The starting design was a 91-residue helical minibinder modelled against a methyltransferase from Actinomycetota.

Target sequence, possibly a single domain of the protein: MTDHRADPGPDHPQLRDYVAWHAAYDDHESSLSVRLRHVQQAILEWLDRTPGSVRVLSVCAGQGHDILGALQARGRNDRARVSGALVEIYPINAAVARRRIAQLDLALNVVQADAGTTATYVDLIPADLLLLSGIMGNISASDIERLVHVARQLCAPGATVIWTRGAQDPDLGTDIRRWFNQAGFEELSCEEWIEGTGMRVGVNRLNTPPQQLHPGELIFTFYR

Starting binder sequence: SEEEEIKEELKELIEKFIEKLDERADKKELRKLSKQLLKKMVKMVKYKKLDEEDVLEFMGHVDFYLMQPGDDKEQREIIKKLAKKLKKRLD

Modelled complex:
């Protein structure tokens, strides 16, 4: 980074990455805003029904708009009782999330790591709330099934999982709901955030004993 | 100069953005303004008139506000404070 050429990219890598991300984001803004509202509502309902100190784990957190936005809407007592981690590999997303966490005075850490391997989670579990938002549309069906089964290794007894899936043919939403049931979770809700589209926000609760984490295993790989 | 012209345009655009934010303008309109802001702010970082970190902080809060459902007064106040900081650095 000692090259002083006029190209802003080499001298300002975080700003360069942000510009690229910002351009891609615009293509999906309206659908993402609706999904975000439904995910945030599910988080708020979880907070209302879950007293005491709780631990959150957000997988592929991005800038953390779901959990950080939900906590912003709550008072100091709810913010203070929540701890945990946001796992995000991209430096600009991690940087934005960290700044927001600091501004809200939250006991959350951003872990810049690969969310697709179990080794990442060794010191981040067990979670009382597991967020799997914006993942399942970007990985294969077999990786989704594996992620759902690994979720039990990430959860505390009675933990809640919130997940999202876009519309696909065949409807993997039905398969995902079955996989959660097979993995030991009961379904609390599964709603379409745009009626008739198959775009789903699911909420499941672990009603069987958690599993021990098996570190060093591949969970998923994002499509390229 | 091109630099001075862009700087003055950016200062005016920042003032317009603050005004529209205070008016609780439609988020689609605010998003359009934020894209124009970003283009000029990137140039000002290239000219070493703004710090990359300050631009990223401002845009991150704008993004957070625009992606959030509803209208958060606390977020609007944070964004305005950061916008005024950027404008002052251009003086």
């Amino acid at each position: 980074m000692t090259d002083h050429r006029a190209d802003p990219g080499p001298d300002h890598p975080q700003l360069r990455d942000y510009v690229a991300w910002h351009a891609a984001y615009d293509d999906h803004e309206s659908s993402l805003s609706v999904r975000l509202r439904h995910v945030q509502q599910a988080i708020l309902e979880w907070l209302d029904r879950t007293p005491g100190s709780v631990r959150v784990l957000s997988v592929c957190a991005g800038q953390g708009h779901d959990i950080l936005g939900a906590l912003q809407a709550r008072g100091r007592n709810d913010r203070a009782r929540v701890s945990g981690a946001l796992v995000e590999i991209y430096p600009i997303n991690a940087a934005v999330a960290r700044r927001r966490i600091a501004q809200l005075d939250l006991a959350l850490n951003v872990v810049q790591a690969d969310a697709g391997t179990t080794a990442t989670y060794v010191d981040l579990i067990p979670a009382d709330l597991l967020l799997l938002s914006g993942i399942m549309g970007n990985i294969s069906a077999s990786d989704i099934e594996r992620l759902v089964h690994v979720a039990r290794q990430l959860c505390a007894p009675g933990a809640t999982v919130i997940w999202t899936r876009g519309a696909q043919d065949p409807d993997l939403g039905t398969d995902i709901r079955r996989w959660f049931n097979q993995a030991g979770f009961e379904e609390l809700s599964c709603e379409e955030w745009i009626e008739g589209t198959g775009m789903r926000v699911g909420v499941n609760r672990l009603n069987t004993p958690p599993q021990q984490l098996h570190p060093g295993e591949l969970i998923f790989t994002f499509y390229r | 100069s091109e630099e001075e012209e862009i700087k003055e345009e950016l200062k005016e655009l920042i003032e317009k953005f603050i005004e529209k934010l205070d008016e609780r303008a439609d988020k689609k309109e605010l998003r359009k303004l934020s894209k124009q802001l970003l283009k000029k702010m990137v140039k000002m970082v290239k000219y070493k008139k703004l710090d990359e970190e300050d631009v990223l902080e401002f845009m991150g809060h704008v993004d957070f506000y625009l992606m959030q459902p509803g209208d958060d007064k606390e977020q609007r106040e944070i964004i305005k404070k950061l916008a005024k900081k950027l404008k002052k650095r251009l003086d």

All structures and effects on binding described here were computed, and none was measured.

The binder sat on the target mainly through its second and third helices. Binder Leu38, Val42, Val45, Leu56 and Met59 covered the target helix bearing Leu15 and Tyr18, while binder Asp63 hydrogen-bonded to that tyrosine. Binder Arg31 and Lys35 formed salt bridges with target Glu29 and Asp26, respectively. Binder Phe64 lay against target His65, Leu68 and Arg100, and the fourth helix reached the same arginine through Gln75.

Each step introduced mutations into the template, meaning the best binder up to that point, and was compared with it.

## Step 1: positions 55 and 56

Val55→Trp and Leu56→Gln together lowered predicted affinity, and the template was kept. In helix 3, Val55 had only grazed target Leu15, whereas Leu56 had rested against target Gln14, Leu15, Tyr18 and Ile92. The variant could not be placed reliably. A polar amide may have suited this largely hydrophobic patch poorly, or the tryptophan may have lacked room.

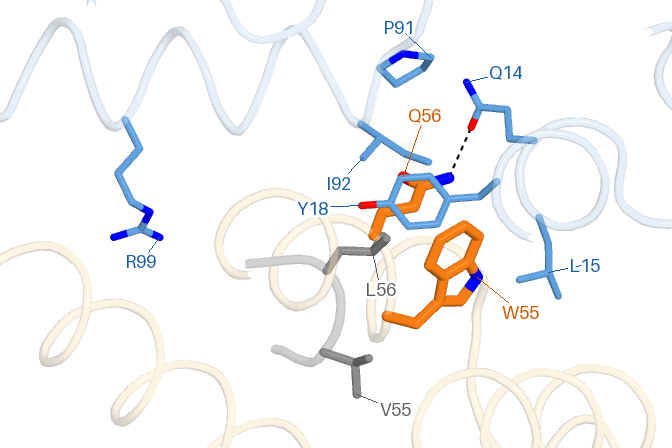
Val55→Trp and Leu56→Gln near target Leu15, Tyr18 and Ile92, with old side chains in gray, new ones in orange and target residues in blue. In every panel, a dashed line is a polar contact in that particular model; some don't hold up in repeat predictions, and the text doesn't count them.

## Step 2: positions 59, 64 and 69

With Met59→Arg, Phe64→Arg and Pro69→Trp, predicted affinity fell sharply, so none was retained. Met59 had contacted target Tyr18, Phe64 had lain against target His65, Leu68 and Arg100, and the loop residue Pro69 had brushed target Gln40. No dependable binding mode emerged. Replacing two hydrophobic contacts with positive charges, one beside a target arginine, was a plausible cause.

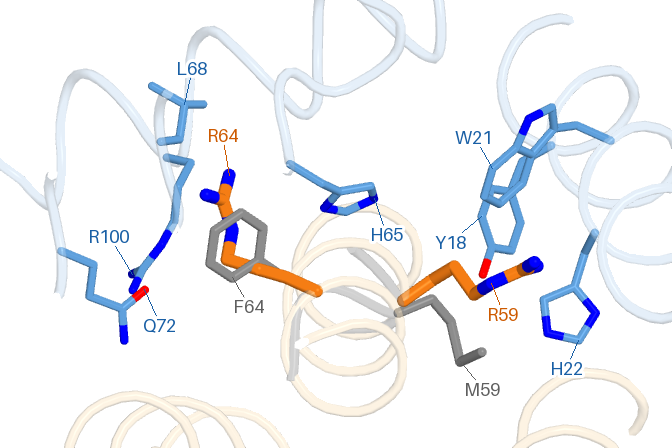
Met59→Arg and Phe64→Arg, overlaid on the template's pose, with target Tyr18, His65, Leu68 and Arg100.

## Step 3: position 46

Lys46→Met raised predicted affinity, and the variant became the template. Both side chains reached from helix 2 to Pro8 in a target loop, but uncharged methionine may have been the better partner for the nonpolar proline ring. Elsewhere, binder Glu53 gained contact with target Ile92 and binder Glu74 formed a hydrogen bond to target Gln103, suggesting a small adjustment of the whole interface.

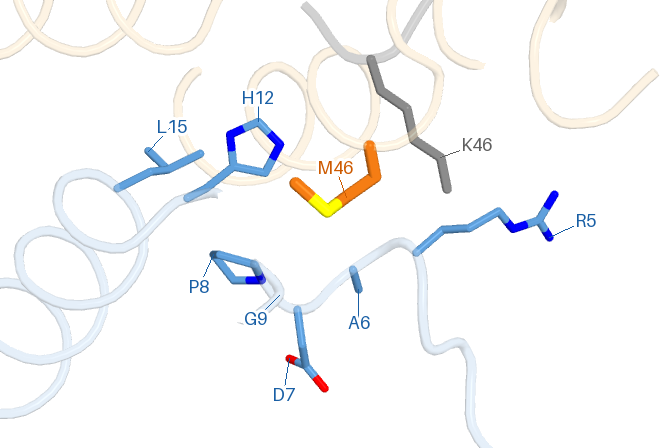
Lys46→Met beside target Pro8, Gly9, His12 and Leu15.

## Step 4: positions 64 and 67

Phe64→Ile with Met67→Ser caused a large fall in predicted affinity and was discarded. These helix 3 residues had both touched target His65, with Met67 also meeting target Trp21. The variant's placement was uncertain. Branched isoleucine lacks a flat aromatic face and serine is much shorter than methionine, so packing around target His65 probably suffered.

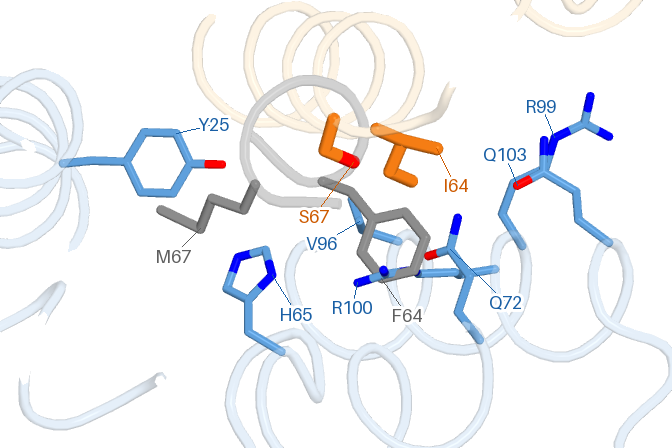
Phe64→Ile and Met67→Ser with target Tyr25, His65, Gln72 and Arg100.

## Step 5: positions 46, 60 and 64

Predicted affinity dropped steeply after Met46→Glu, Gly60→His and Phe64→His, leaving the template unchanged. Gly60, in helix 3, had lightly touched target Gln63, His65 and Val96, where a histidine may not have fitted. The mutations also put a charge at the position facing target Pro8 and a more polar ring at the one facing target Leu68. No convincing complex was obtained, and any of the three could have contributed.

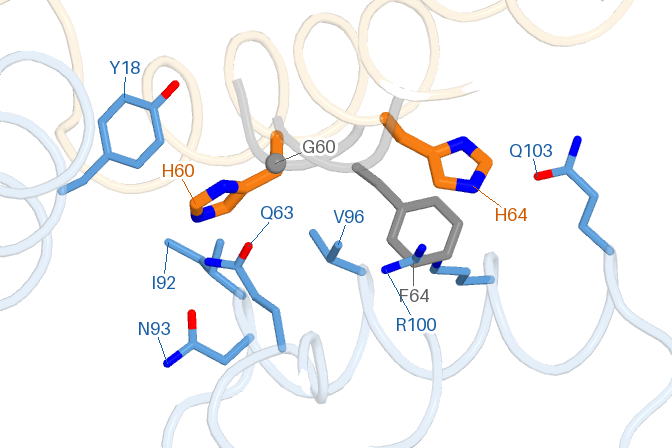
Gly60→His and Phe64→His with target Gln63, Val96 and Arg100.

## Step 6: positions 60 and 68

Gly60→Ile and Gln68→Met greatly lowered predicted affinity and were not kept. The loop residue Gln68 had hydrogen-bonded to target Gln40, a role for which methionine is poorly suited. The variant had no well-defined position on the target. As in step 5, a bulky replacement for Gly60 may have prevented helix 3 from approaching closely, although neither step isolated that effect.

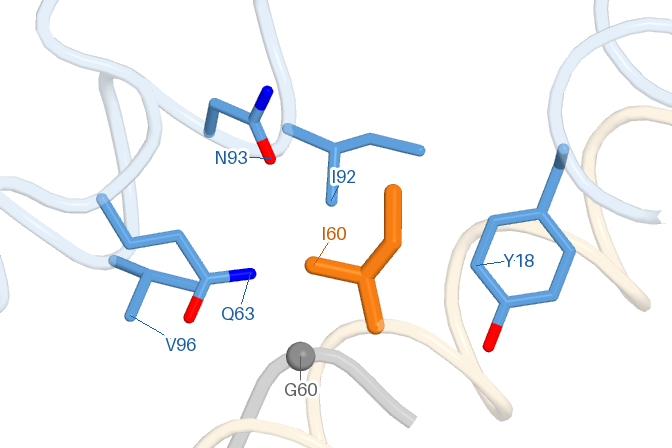
Gly60→Ile with target Tyr18, Gln63, Ile92 and Val96.

## Step 7: positions 38, 52 and 72

The combination of Leu38→Met, Glu52→Leu and Asp72→Trp sent predicted affinity far below that of the template, which was retained. Leu38 had packed against target Tyr18 and His22. Glu52 had hydrogen-bonded to target His12 and the backbone of Gln14 and Leu15. From its loop, Asp72 had made a hydrogen bond to target Gln72 and a salt bridge with target Arg100. Losing these polar interactions together may have been costly, but the new contacts could not be established.

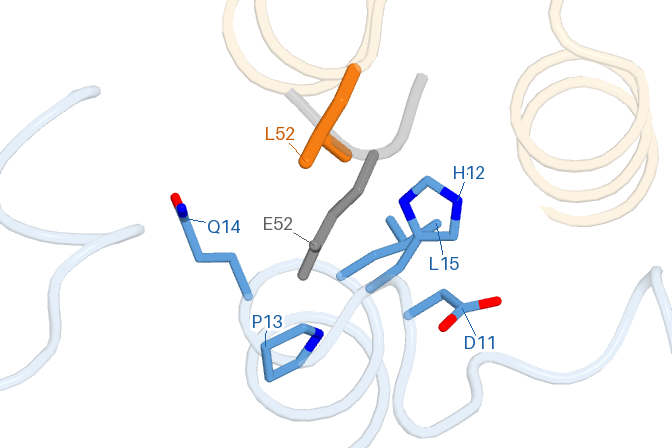
Glu52→Leu beside target His12, Gln14 and Leu15.

## Step 8: positions 46, 49 and 64

Predicted affinity fell with Met46→Lys, Lys49→Arg and Phe64→Trp, and the variant was set aside. Trp64 preserved the contacts with target His65, Leu68 and Arg100, reached Gly69 and hydrogen-bonded to Gln72. However, Lys46 only skimmed target Asp7 instead of resting on Pro8, and binder Lys35, Glu53 and Met67 lost packing contacts. Loop position 49 made no lasting contact in either form. Because the step reversed the favorable mutation of step 3, the fall could not be assigned to tryptophan.

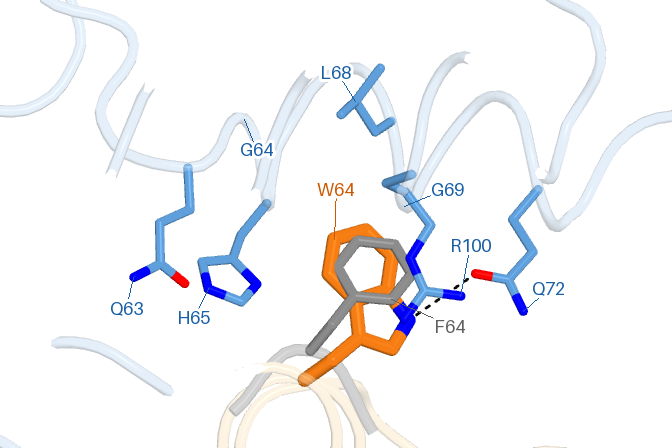
Phe64→Trp with target His65, Leu68, Gly69, Gln72 and Arg100.

## Step 9: positions 31, 35 and 74

Arg31→Asn, Lys35→Glu and Glu74→Ile produced a steep fall in predicted affinity and were rejected. In the template, Arg31 had formed a salt bridge with target Glu29, Lys35 had lain against target His22 and Asp26, and Glu74 had hydrogen-bonded to target Gln103. The variant's orientation was unresolved. Helix 2 had lost two positive charges and gained a negative one opposite an acidic patch, which probably worked against binding.

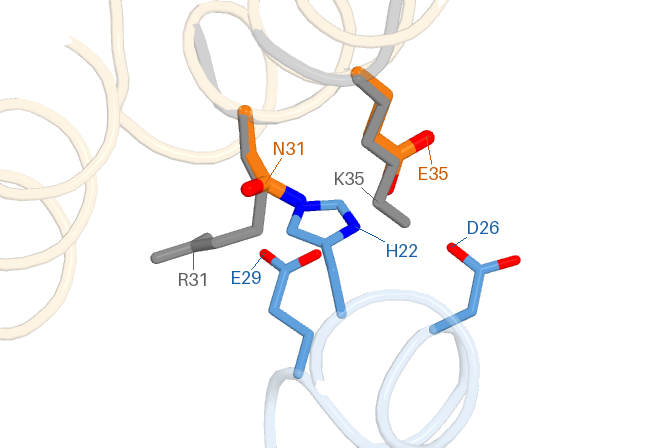
Arg31→Asn and Lys35→Glu, superimposed on the template's pose, with target His22, Asp26 and Glu29.

## Step 10: position 61

His61→Phe alone lowered predicted affinity, so the template stood. The helix 3 histidine had contacted target Val96 and Arg99, and phenylalanine kept both while adding Arg100. Other contacts appeared, including a hydrogen bond from binder Gln75 to target Gln72, but binder Lys35 left target His22 and binder Glu74 lost its hydrogen bond to target Gln103. This mixed exchange did not clearly explain the fall.

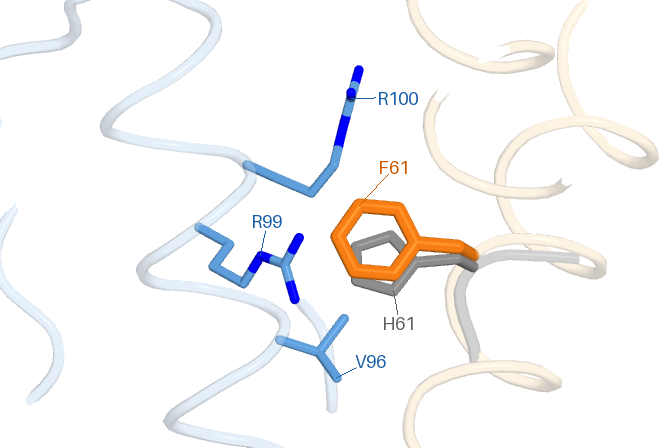
His61→Phe with target Val96, Arg99 and Arg100.

## Step 11: positions 63, 64 and 67

After Asp63→Tyr, Phe64→Asn and Met67→Phe, predicted affinity fell a long way, and none was carried forward. The mutations removed the carboxylate that had hydrogen-bonded to target Tyr18, the ring against target His65, Leu68 and Arg100, and the flexible chain beside target Trp21. No trustworthy arrangement was found. New aromatic groups nearby on helix 3 apparently could not compensate.

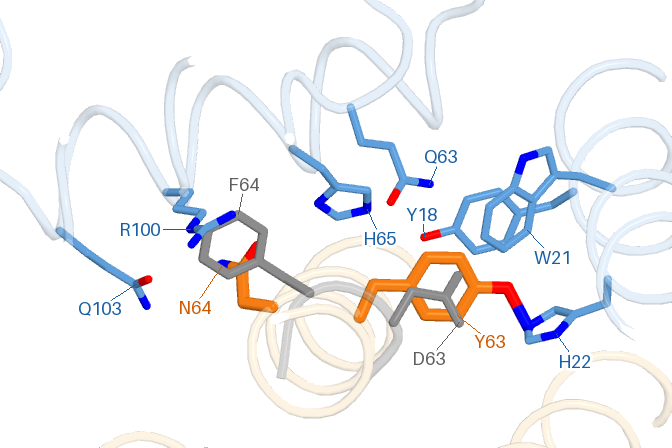
Asp63→Tyr and Phe64→Asn with target Tyr18, Trp21, His65 and Arg100.

## Step 12: positions 52 and 78

Predicted affinity rose with Glu52→Ala and Ile78→Thr, and both entered the template. Ala52, in helix 3, gave up the glutamate's hydrogen bonds but still packed against target His12 and Leu15. Thr78, in helix 4, kept the contact with target Arg99 and added a hydrogen bond to target Gln103. Binder Met46 shifted from target Pro8 to Gly9 and Pro10, and binder Val42 also met Pro10. The new hydroxyl or the repacking may have supplied the gain. In either case, the hydrogen bonds of Glu52 were dispensable here.

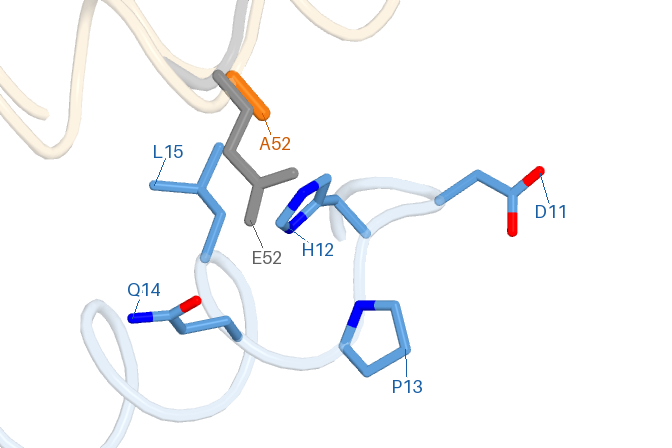
Glu52→Ala beside target His12, Gln14 and Leu15.

## Step 13: positions 61, 67 and 75

His61→Phe, Met67→Ala and Gln75→Leu raised predicted affinity and were adopted together. Phe61 retained contact with target Val96 and Arg99, and Leu75 with target Arg100, possibly suiting the nonpolar stems of those arginines. Ala67 no longer reached the target, where Met67 had most recently touched Leu32 and Leu36. Binder Glu57 gained contact with target Val96 and binder Asp63 hydrogen-bonded to target His22, while binder Arg31 lost its salt bridge. Since His61→Phe had been unfavorable alone, either its effect depended on the surrounding residues or the other mutations outweighed it.

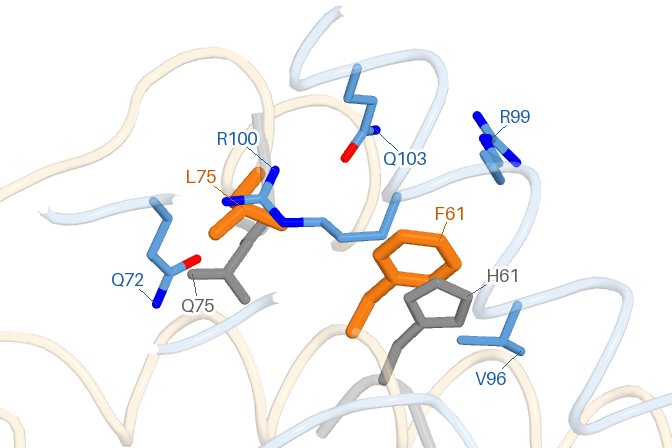
His61→Phe and Gln75→Leu with target Val96, Arg99 and Arg100.

## Step 14: positions 55 and 57

Val55→Leu with Glu57→Ser brought predicted affinity down sharply, and the pair was dropped. Leu55 made fuller contact with target Leu15, but binder Val42 lost its own contact with that residue. Glu57 had packed against target Ile92 and Val96 and formed a salt bridge with target Arg99, whereas serine scarcely reached the first two and carried no charge. That loss offered a likely explanation, although crowding at position 55 was also possible, as in step 1.

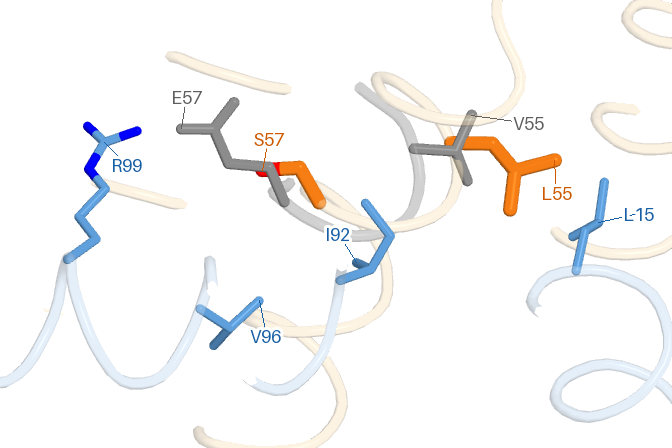
Val55→Leu and Glu57→Ser with target Leu15, Ile92, Val96 and Arg99.

## Step 15: positions 26 and 69

With Asp26→Glu and Pro69→Lys, predicted affinity rose, giving a new template. Both positions lay in binder loops, and neither engaged the target consistently before or after mutation. The contacts therefore did not explain the rise, which may have reflected altered loop conformation or overall charge.

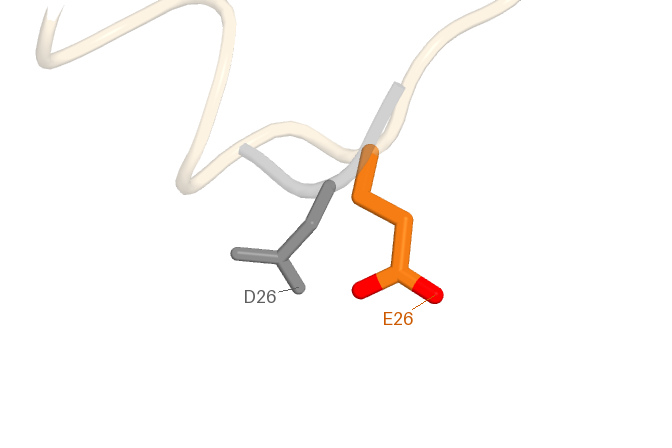
Asp26→Glu in the binder, with no target residue near enough to be drawn.

## Step 16: position 64

Phe64→Tyr led to a large fall in predicted affinity, and phenylalanine was retained. Its ring had lain against target His65, Leu68 and Arg100, with its backbone hydrogen-bonded to target Gln72. Adding one hydroxyl left the binder without a reliable placement. Size alone seemed an unlikely cause, because the larger tryptophan had been accommodated in step 8. The hydroxyl at the ring's tip may instead have pointed where it had no room or no hydrogen-bonding partner.

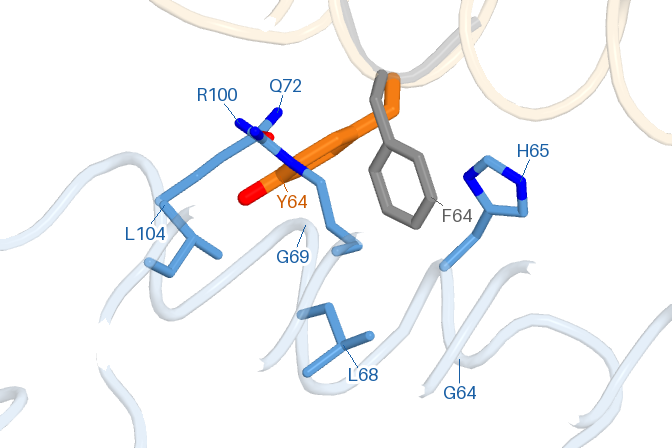
Phe64→Tyr, overlaid on the template's pose, with target His65, Leu68, Gln72 and Arg100.

## The resulting design

The best design was the template from step 15, whose predicted affinity was far above that of the start. It carried Asp26→Glu, Lys46→Met, Glu52→Ala, His61→Phe, Met67→Ala, Pro69→Lys, Gln75→Leu and Ile78→Thr, and its interface was modelled with confidence.

Final binder sequence: SEEEEIKEELKELIEKFIEKLDERAEKKELRKLSKQLLKKMVKMVMYKKLDAEDVLEFMGFVDFYLAQKGDDKELRETIKKLAKKLKKRLD

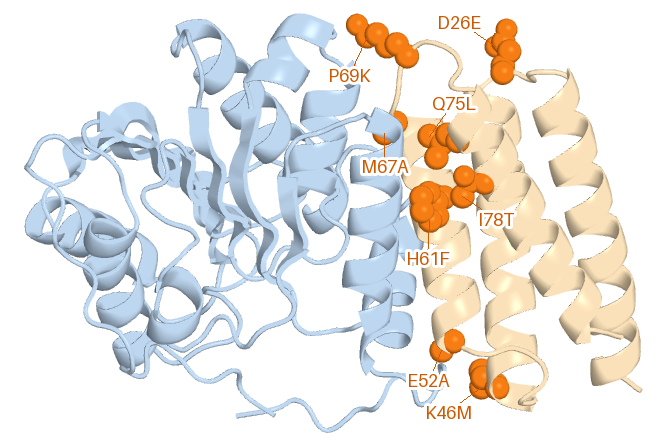
The final complex, with the target in pale blue, the binder in pale orange and side chains that differ from the start as orange spheres.

The predictions favored a hydrophobic binder face, formed by Leu38, Val45, Ala52, Leu56 and Met59, over target Leu15 and Tyr18. Binder Val42 and Met46 extended it to the loop around target Pro10, and binder Asp63 hydrogen-bonded to target Tyr18. On the neighboring surface, they favored phenylalanine at binder position 64, against target His65, Leu68 and Arg100. Met46 and Phe64 had the most direct support, from single mutations, whereas Ala52, Phe61, Ala67, Leu75 and Thr78 were favored only in combinations.

Around this core, the preferred design matched binder Lys35 to target Asp26, binder Asp72 to target Arg100 and the hydroxyl of binder Thr78 to target Gln103, with binder Glu57 lying across target Ile92 and Val96. The predictions argued most clearly against tyrosine at binder position 64, and no other replacement there appeared in an improved design. With less certainty, because the mutations came in groups, they favored keeping position 60 as glycine and avoiding extra bulk at 55, polar residues at 56 and 59, and the loss of complementary charges at 35, 57 and 72.